Scientist: The target is dTDP-4-dehydrorhamnose 3,5-epimerase from Chromadorea: MSVPTPGKRFQLEKEVVAAIPDLLVIKPKVFPDERGFFSESYNKTEWAEKIGYIEDLQQDNHSFSHYGVLRGLHTQPHMGKLVTVVSGEIFDVAVDIRKDSPTYGKWHGVILNGDNKHAFWIPAGFLHGFQVLSKEGAHVTYKCSAVYDPKTEFGINPFDEDINVDWPIKDKASVIVSERDTQHASFKSL

The starting minibinder is: DLIVELERIHRELRRLYVRILEKYGYEDPEARRALSAIKAAAREVIRALAEAWREKAERGGGSSR

In silico complex, binder last:
Amino acid sequence: MSVPTPGKRFQLEKEVVAAIPDLLVIKPKVFPDERGFFSESYNKTEWAEKIGYIEDLQQDNHSFSHYGVLRGLHTQPHMGKLVTVVSGEIFDVAVDIRKDSPTYGKWHGVILNGDNKHAFWIPAGFLHGFQVLSKEGAHVTYKCSAVYDPKTEFGINPFDEDINVDWPIKDKASVIVSERDTQHASFKSL
Amino acid sequence: DLIVELERIHRELRRLYVRILEKYGYEDPEARRALSAIKAAAREVIRALAEAWREKAERGGGSSR
């Protein structure tokens, strides 16, 4: 496998989410050839220090979820997450729950999939959730800025009317959500 | 509320980080030192935030859940 020369990797692109500027979409360069492709999936200097988020990543997680699965909305409020999809497609959602924030209560969703290879940076102080859109399911990876601590974890109902996330799969027969996630508190209870 | 104050401080530190990065560039050695100092401060604020949330959960959430 031929790794690109330094400097050629500087084509890493970020997109600031205008509605919630603390959210970033990171778009790595993909180098295809007849055998497949190469792409950096993380580079501390290029992805973190030069793009402008300030949290060090401590723990990596990998999950697989079937079509129509909806997970969230969850948080450990001190933890940032860098979310990517290796295979499949998800609608990935962040909600600002920092009470003193100018974007408190606002949400934003992005499409992440194995083809676009985009990563979604979700800082500390946000809720996170996603819905699997691909029929084959989705392999999701995310790097966390803290080690998992169940004492700090809580959630908000993903169908909360005040947040009002526009989940793409509407058919109730296709939506798969855990009982725990549907029993989470309301946004107004924060 | 300590959690709210810590969240505000963290957001302000990130804003400062981004401002310095955009104004001076990552390759500027003086800027890199400042960026490193801001990250160190943010790390301590995040640690304090984690502790504040754990304490809140033990006082209120732990008794109800």

All structures and binding effects here are computed and would need experiments to confirm them.

The first trial changes binder Leu21 to Ile, Lys39 to Tyr and Ile46 to Met. What do the original residues touch?

Colleague: On the target, Leu21 rests against Lys50, Lys39 meets Ile54 and forms a salt bridge with Asp56, and Ile46 contacts His78. Predicted binding is greatly reduced. Ile21 only grazes the surface, Tyr39 replaces the salt bridge with hydrogen bonds, and Met46 adds target Ala124. Losing the charge pair may hurt, but the three effects can't be separated.

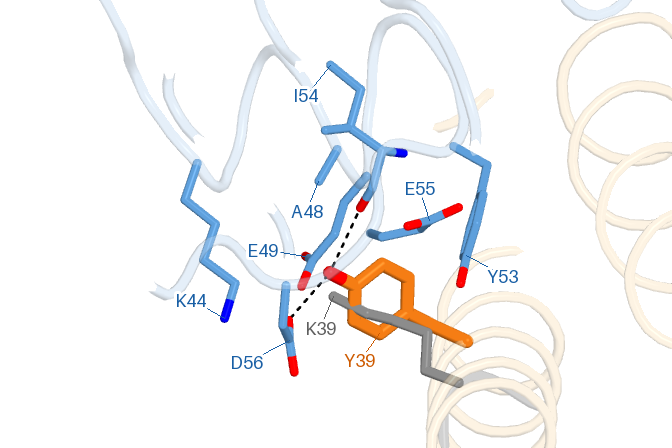
Binder Lys39 to Tyr near target Tyr53, Ile54 and Asp56, with the old side chain gray, the new one orange and target residues blue. Dashes in these pictures mark polar contacts in a single prediction; the discussion ignores those that don't recur across predictions.

Scientist: Back on the starting design, what about Ala50 to Val?

Colleague: Ala50, in the binder's second helix, lies against target His78. This mutation sharply reduces predicted binding. Valine keeps that contact, but binder Arg54 loses touch with target Lys151. A branched side chain may hold the helix away from the target.

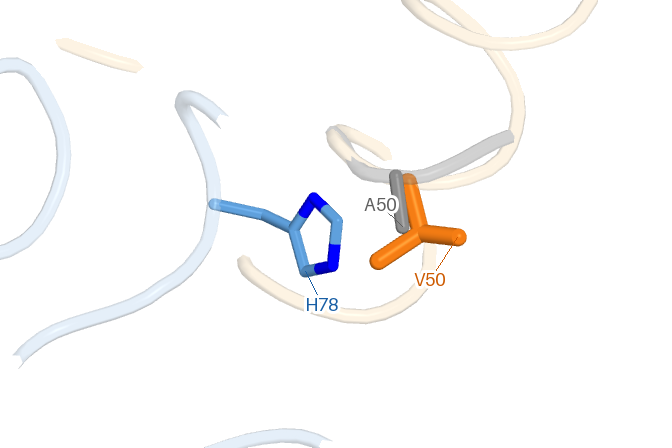
Binder Ala50 to Val beside target His78.

Scientist: And Leu21 to Ile with Glu27 to Arg and Arg54 to Phe?

Colleague: Leu21 and Glu27 both meet target Lys50, the latter through a salt bridge, while Arg54 pairs with target Asp149 and touches Lys151. Predicted binding is much reduced. Ile21 again makes little contact, and Arg27 pairs with target Glu49 instead. Phe54 still touches Lys151 but cannot pair with Asp149, and binder Glu58 loses its bridge to Lys151. Weaker packing and lost charge pairs could both contribute.

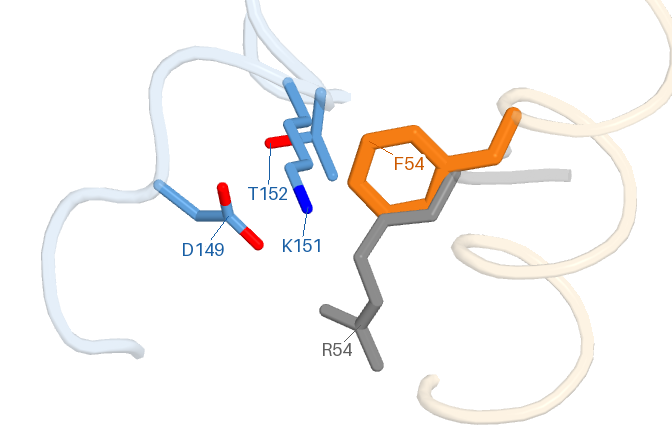
Binder Arg54 to Phe near target Asp149, Lys151 and Thr152.

Scientist: What happens with Glu27 to Val alone?

Colleague: Glu27 makes its bridge to target Lys50 from the loop between the binder's helices. With valine, predicted binding is reduced. The new residue finds no lasting contact, so the missing charge pair is the likely cause.

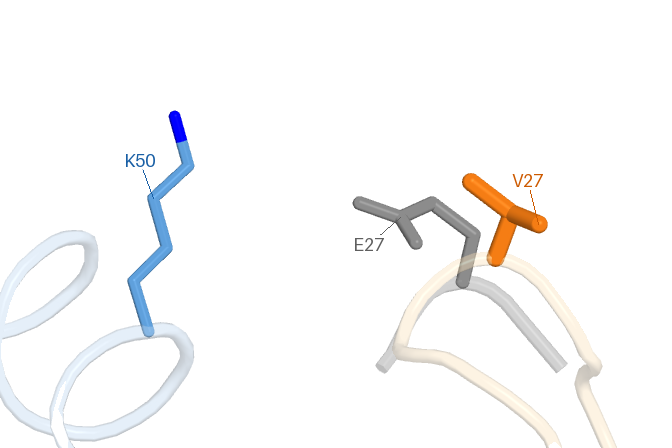
Binder Glu27 to Val near target Lys50.

Scientist: How do Leu21 to Phe and Ile46 to Leu fare?

Colleague: The old residues touch target Lys50 and His78, respectively. Predicted binding is improved, and this becomes the best design so far. The binder shifts, with Phe21 spreading across target Glu49, Lys50, Ile51 and Gly52 at the end of a helix, and Leu46 reaching Glu55, His78 and Ala124. Packing on target Ile54 gives way to contacts with Tyr53. Broader nonpolar coverage probably helps, though neither mutation can take sole credit.

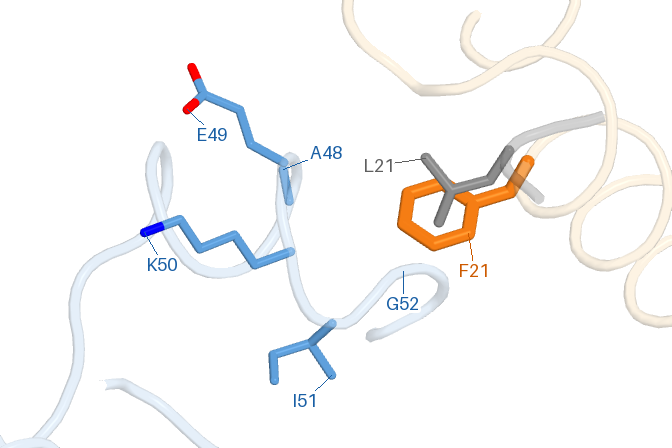
Binder Leu21 to Phe beside target residues Ala48 through Gly52.

Scientist: With those two carried forward, what does Val4 to Ala do?

Colleague: Val4, early in the first helix, now leans on target Lys99. Shortening it reduces predicted binding. Alanine merely brushes target Asp100, suggesting that it is too small to cover this loop.

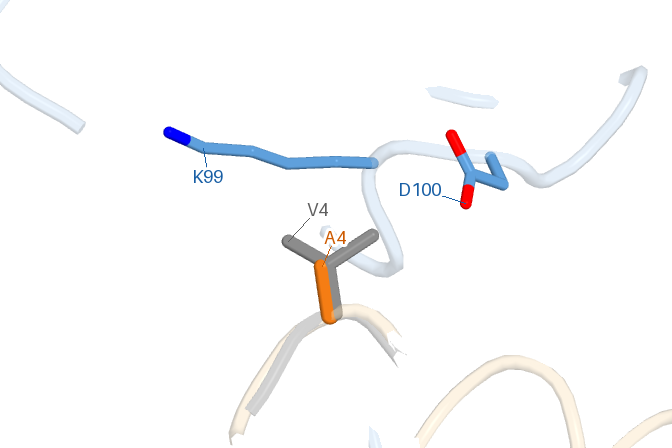
Binder Val4 to Ala near target Lys99 and Asp100.

Scientist: Next come Arg8 to Glu, Arg14 to Leu and Tyr17 to Phe.

Colleague: Arg8 bridges to target Asp100. Arg14 forms a salt bridge and backbone hydrogen bond with target Asp22 and touches Tyr53 and Pro123, while Tyr17 covers target Gly52 and Tyr53. The combination leaves predicted binding greatly reduced. Phe17 preserves its contacts, Leu14 keeps only Tyr53, and Glu8 puts a negative charge beside Asp100. That repulsion is a plausible cause, but it isn't isolated.

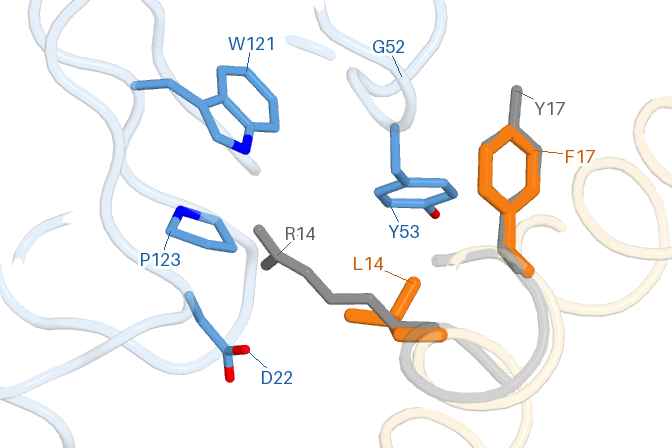
Binder Arg14 to Leu and Tyr17 to Phe near target Asp22, Gly52, Tyr53 and Pro123.

Scientist: What about Arg14 to Val by itself?

Colleague: It replaces the same arginine that engages target Asp22, Tyr53 and Pro123. Predicted binding improves, so Val14 joins the best design so far. Valine touches only Tyr53, and binder His10 loses its hydrogen bond to that residue. The contacts don't explain the gain, though a compact nonpolar group may be easier to bury beside the ring than a flexible, charged one.

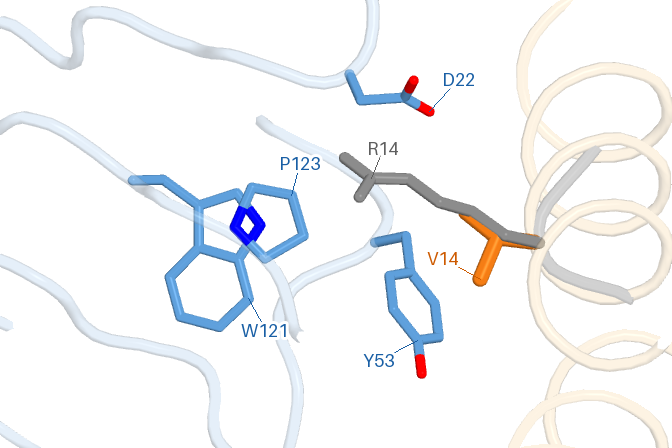
Binder Arg14 to Val near target Asp22, Tyr53, Trp121 and Pro123.

Scientist: And adding Glu7 to Gln, Val18 to Asp and Ala57 to Gln?

Colleague: All three originals make only glancing contact with the target: Glu7 with Ile97, Arg98 and Lys99, Val18 with Tyr53, and Ala57 with Lys151. Together the mutations improve predicted binding, and all are kept. Gln7 settles against Arg98, Gln57 hydrogen-bonds to the backbone of target Glu153, and Asp18 remains peripheral. Binder His10 regains its bond to Tyr53, and binder Trp53 gains one to the backbone of target Thr152. These bonds may help secure both helices.

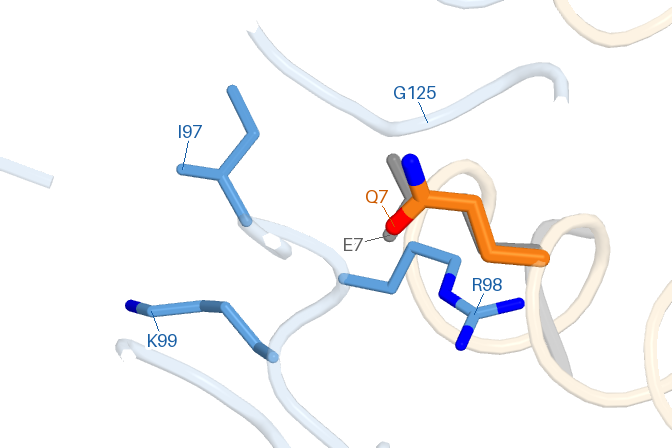
Binder Glu7 to Gln near target Ile97, Arg98 and Lys99.

Scientist: From there, what does Arg8 to Asn do?

Colleague: Arg8 still has its salt bridge with target Asp100. Predicted binding is essentially unchanged, and arginine stays. Asparagine touches Asp100 and hydrogen-bonds to it, so a neutral donor seems able to stand in for the positive charge.

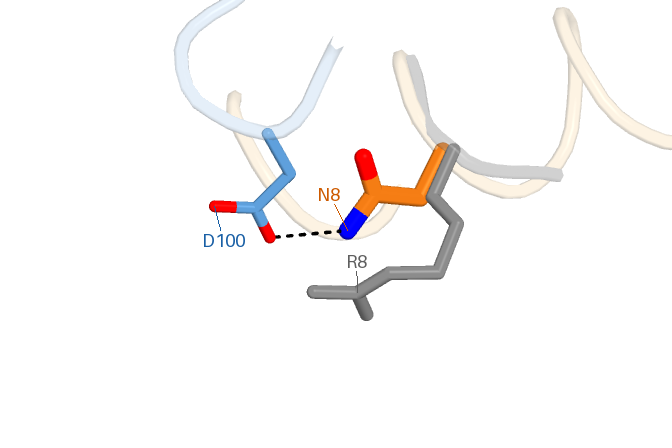
Binder Arg8 to Asn beside target Asp100.

Scientist: Suppose we revert Gln7 to Glu?

Colleague: Gln7 lies against target Arg98. The reversal reduces predicted binding, which shows that glutamine contributes in this design. Glutamate also touches Arg98, so the contacts offer no clear reason. It forms no salt bridge, and may pay for shedding water without compensation.

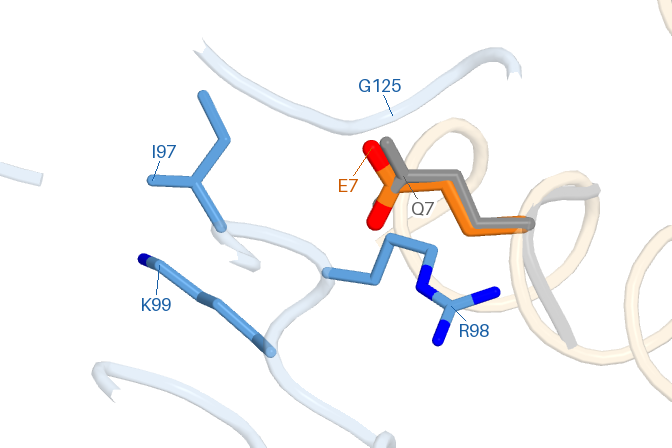
Binder Gln7 to Glu near target Ile97, Arg98 and Lys99.

Scientist: How about Phe21 to Glu with Lys39 to Met?

Colleague: Phe21 covers target Glu49 through Gly52. Lys39 hydrogen-bonds to the backbone of target Ile54, touches Glu55 and bridges to Asp56. Here predicted binding is sharply reduced. The variant has no reliable placement, so its contacts can't be read. Removing both an aromatic surface and a charge pair may cost too much.

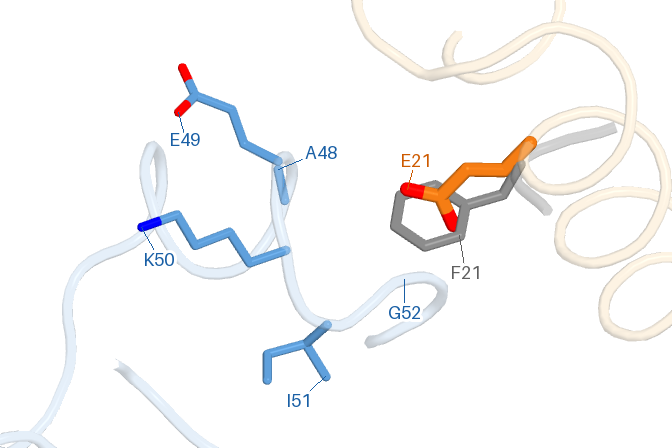
Binder Phe21 to Glu near target Ala48 through Gly52, with the variant overlaid on the earlier design's pose.

Scientist: What about Phe21 to Asn, Ala42 to Asp and Arg54 to Tyr?

Colleague: Phe21 covers that same stretch, Ala42 touches target Tyr53, and Arg54 pairs with target Asp149 while contacting Lys151 and Thr152. The result is greatly reduced predicted binding. Asn21 trades broad packing for a hydrogen bond to the backbone of target Ala48. Asp42 bonds to Tyr53 but sits near negatively charged target Glu55, and Tyr54 keeps only Lys151. The new hydrogen bonds apparently can't offset the combined losses and repulsion.

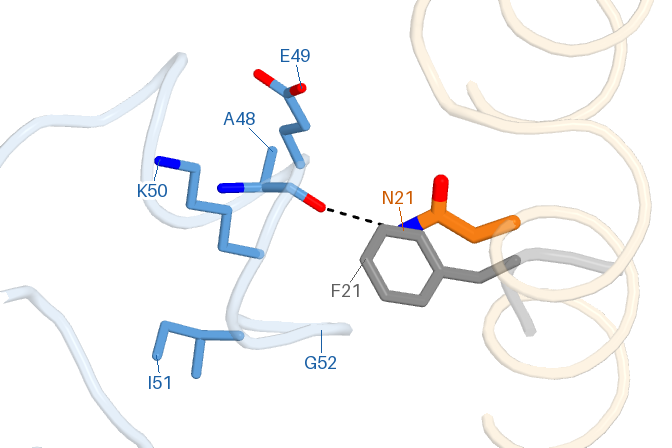
Binder Phe21 to Asn near target Ala48 through Gly52.

Scientist: And Lys39 to His, Leu46 to Gln and Trp53 to His?

Colleague: All sit in the second helix. On the target, Lys39 engages Ile54 through Asp56, Leu46 meets Glu55, His78 and Ala124, and Trp53 rests on Pro77, Thr152 and Phe154. Predicted binding is far reduced, and how the variant would sit is uncertain. The helix probably loses both charge pairing and nonpolar surface, though no single mutation can be blamed.

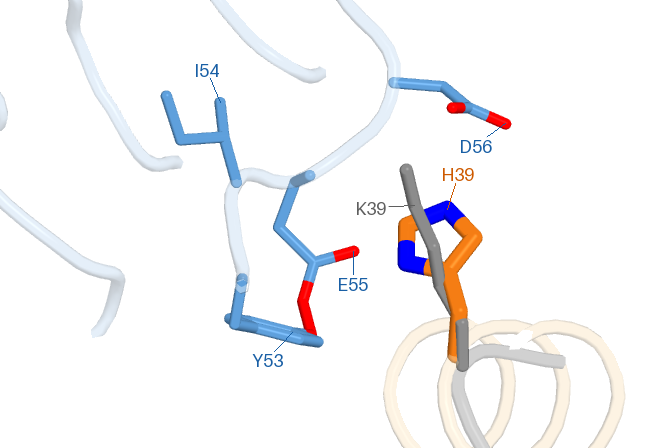
Binder Lys39 to His near target Tyr53 through Asp56, with the variant overlaid on the earlier design's pose.

Scientist: What happens with Leu46 to Ile and Arg54 to Tyr?

Colleague: Leu46 spans target Glu55, His78 and Ala124, and Arg54 engages target Asp149, Lys151 and Thr152. This pair reduces predicted binding. Ile46 retains only His78, while Tyr54 keeps its packing but loses the Asp149 bridge. Binder Gln57 also loses its backbone bond. Isoleucine's different branching and tyrosine's lack of charge could each matter.

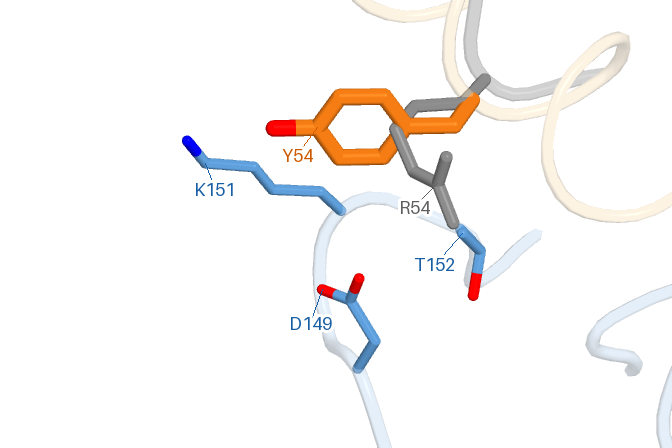
Binder Arg54 to Tyr near target Asp149, Lys151 and Thr152.

Scientist: And Ala50 to Ile?

Colleague: Ala50 still sits against target His78. With isoleucine, predicted binding is greatly reduced. It adds target Thr152, but binder Trp53 loses its hydrogen bond there, and binder His10 and Leu46 lose contacts too. As with valine, the extra bulk seems to unsettle other parts of the interface.

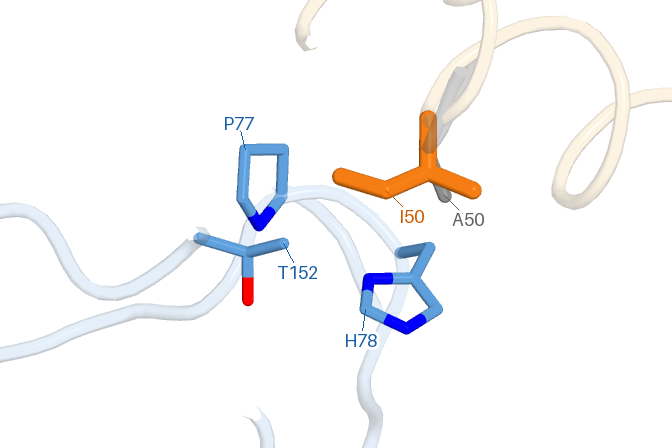
Binder Ala50 to Ile near target Pro77, His78 and Thr152.

Scientist: Which design is best overall?

Colleague: The one carrying Glu7 to Gln, Arg14 to Val, Val18 to Asp, Leu21 to Phe, Ile46 to Leu and Ala57 to Gln. Its predicted binding is greatly improved over the start, and its interface is modelled with confidence. Its sequence is: DLIVELQRIHRELVRLYDRIFEKYGYEDPEARRALSAIKAAAREVLRALAEAWREKQERGGGSSR

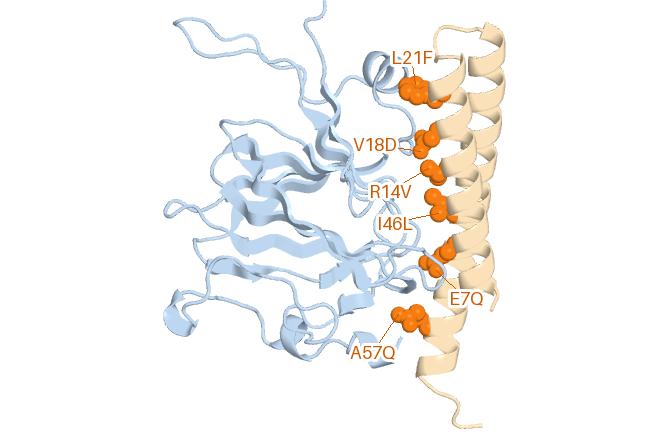
The final complex, with the target pale blue, the binder pale orange and side chains that differ from the start as orange spheres.

Scientist: So what does this target want from a binder?

Colleague: Along the first helix, the predictions favor valine's bulk at binder position 4, neutral Gln7 against target Arg98, and a hydrogen-bond donor at position 8 for target Asp100. They also favor compact Val14 on target Tyr53 and aromatic Phe21 across target Glu49 through Gly52.

On the second helix, they favor Leu46 and small Ala50 by target His78, broad Trp53 on target Pro77 and Phe154, and Gln57 bonding to the target backbone. Positive Lys39 and Arg54 suit target Asp56 and Asp149. Support for positions 21, 39, 46, 53, 54 and 57 comes only from combined mutations, so it is less certain.

The clearest things to avoid are branched bulk at binder position 50, alanine at 4 and glutamate at 7. Valine at 27 is also unfavorable in the starting design. More tentatively, the predictions argue against polar replacements for Phe21 or Leu46, and against acidic side chains facing target Asp100 or Glu55.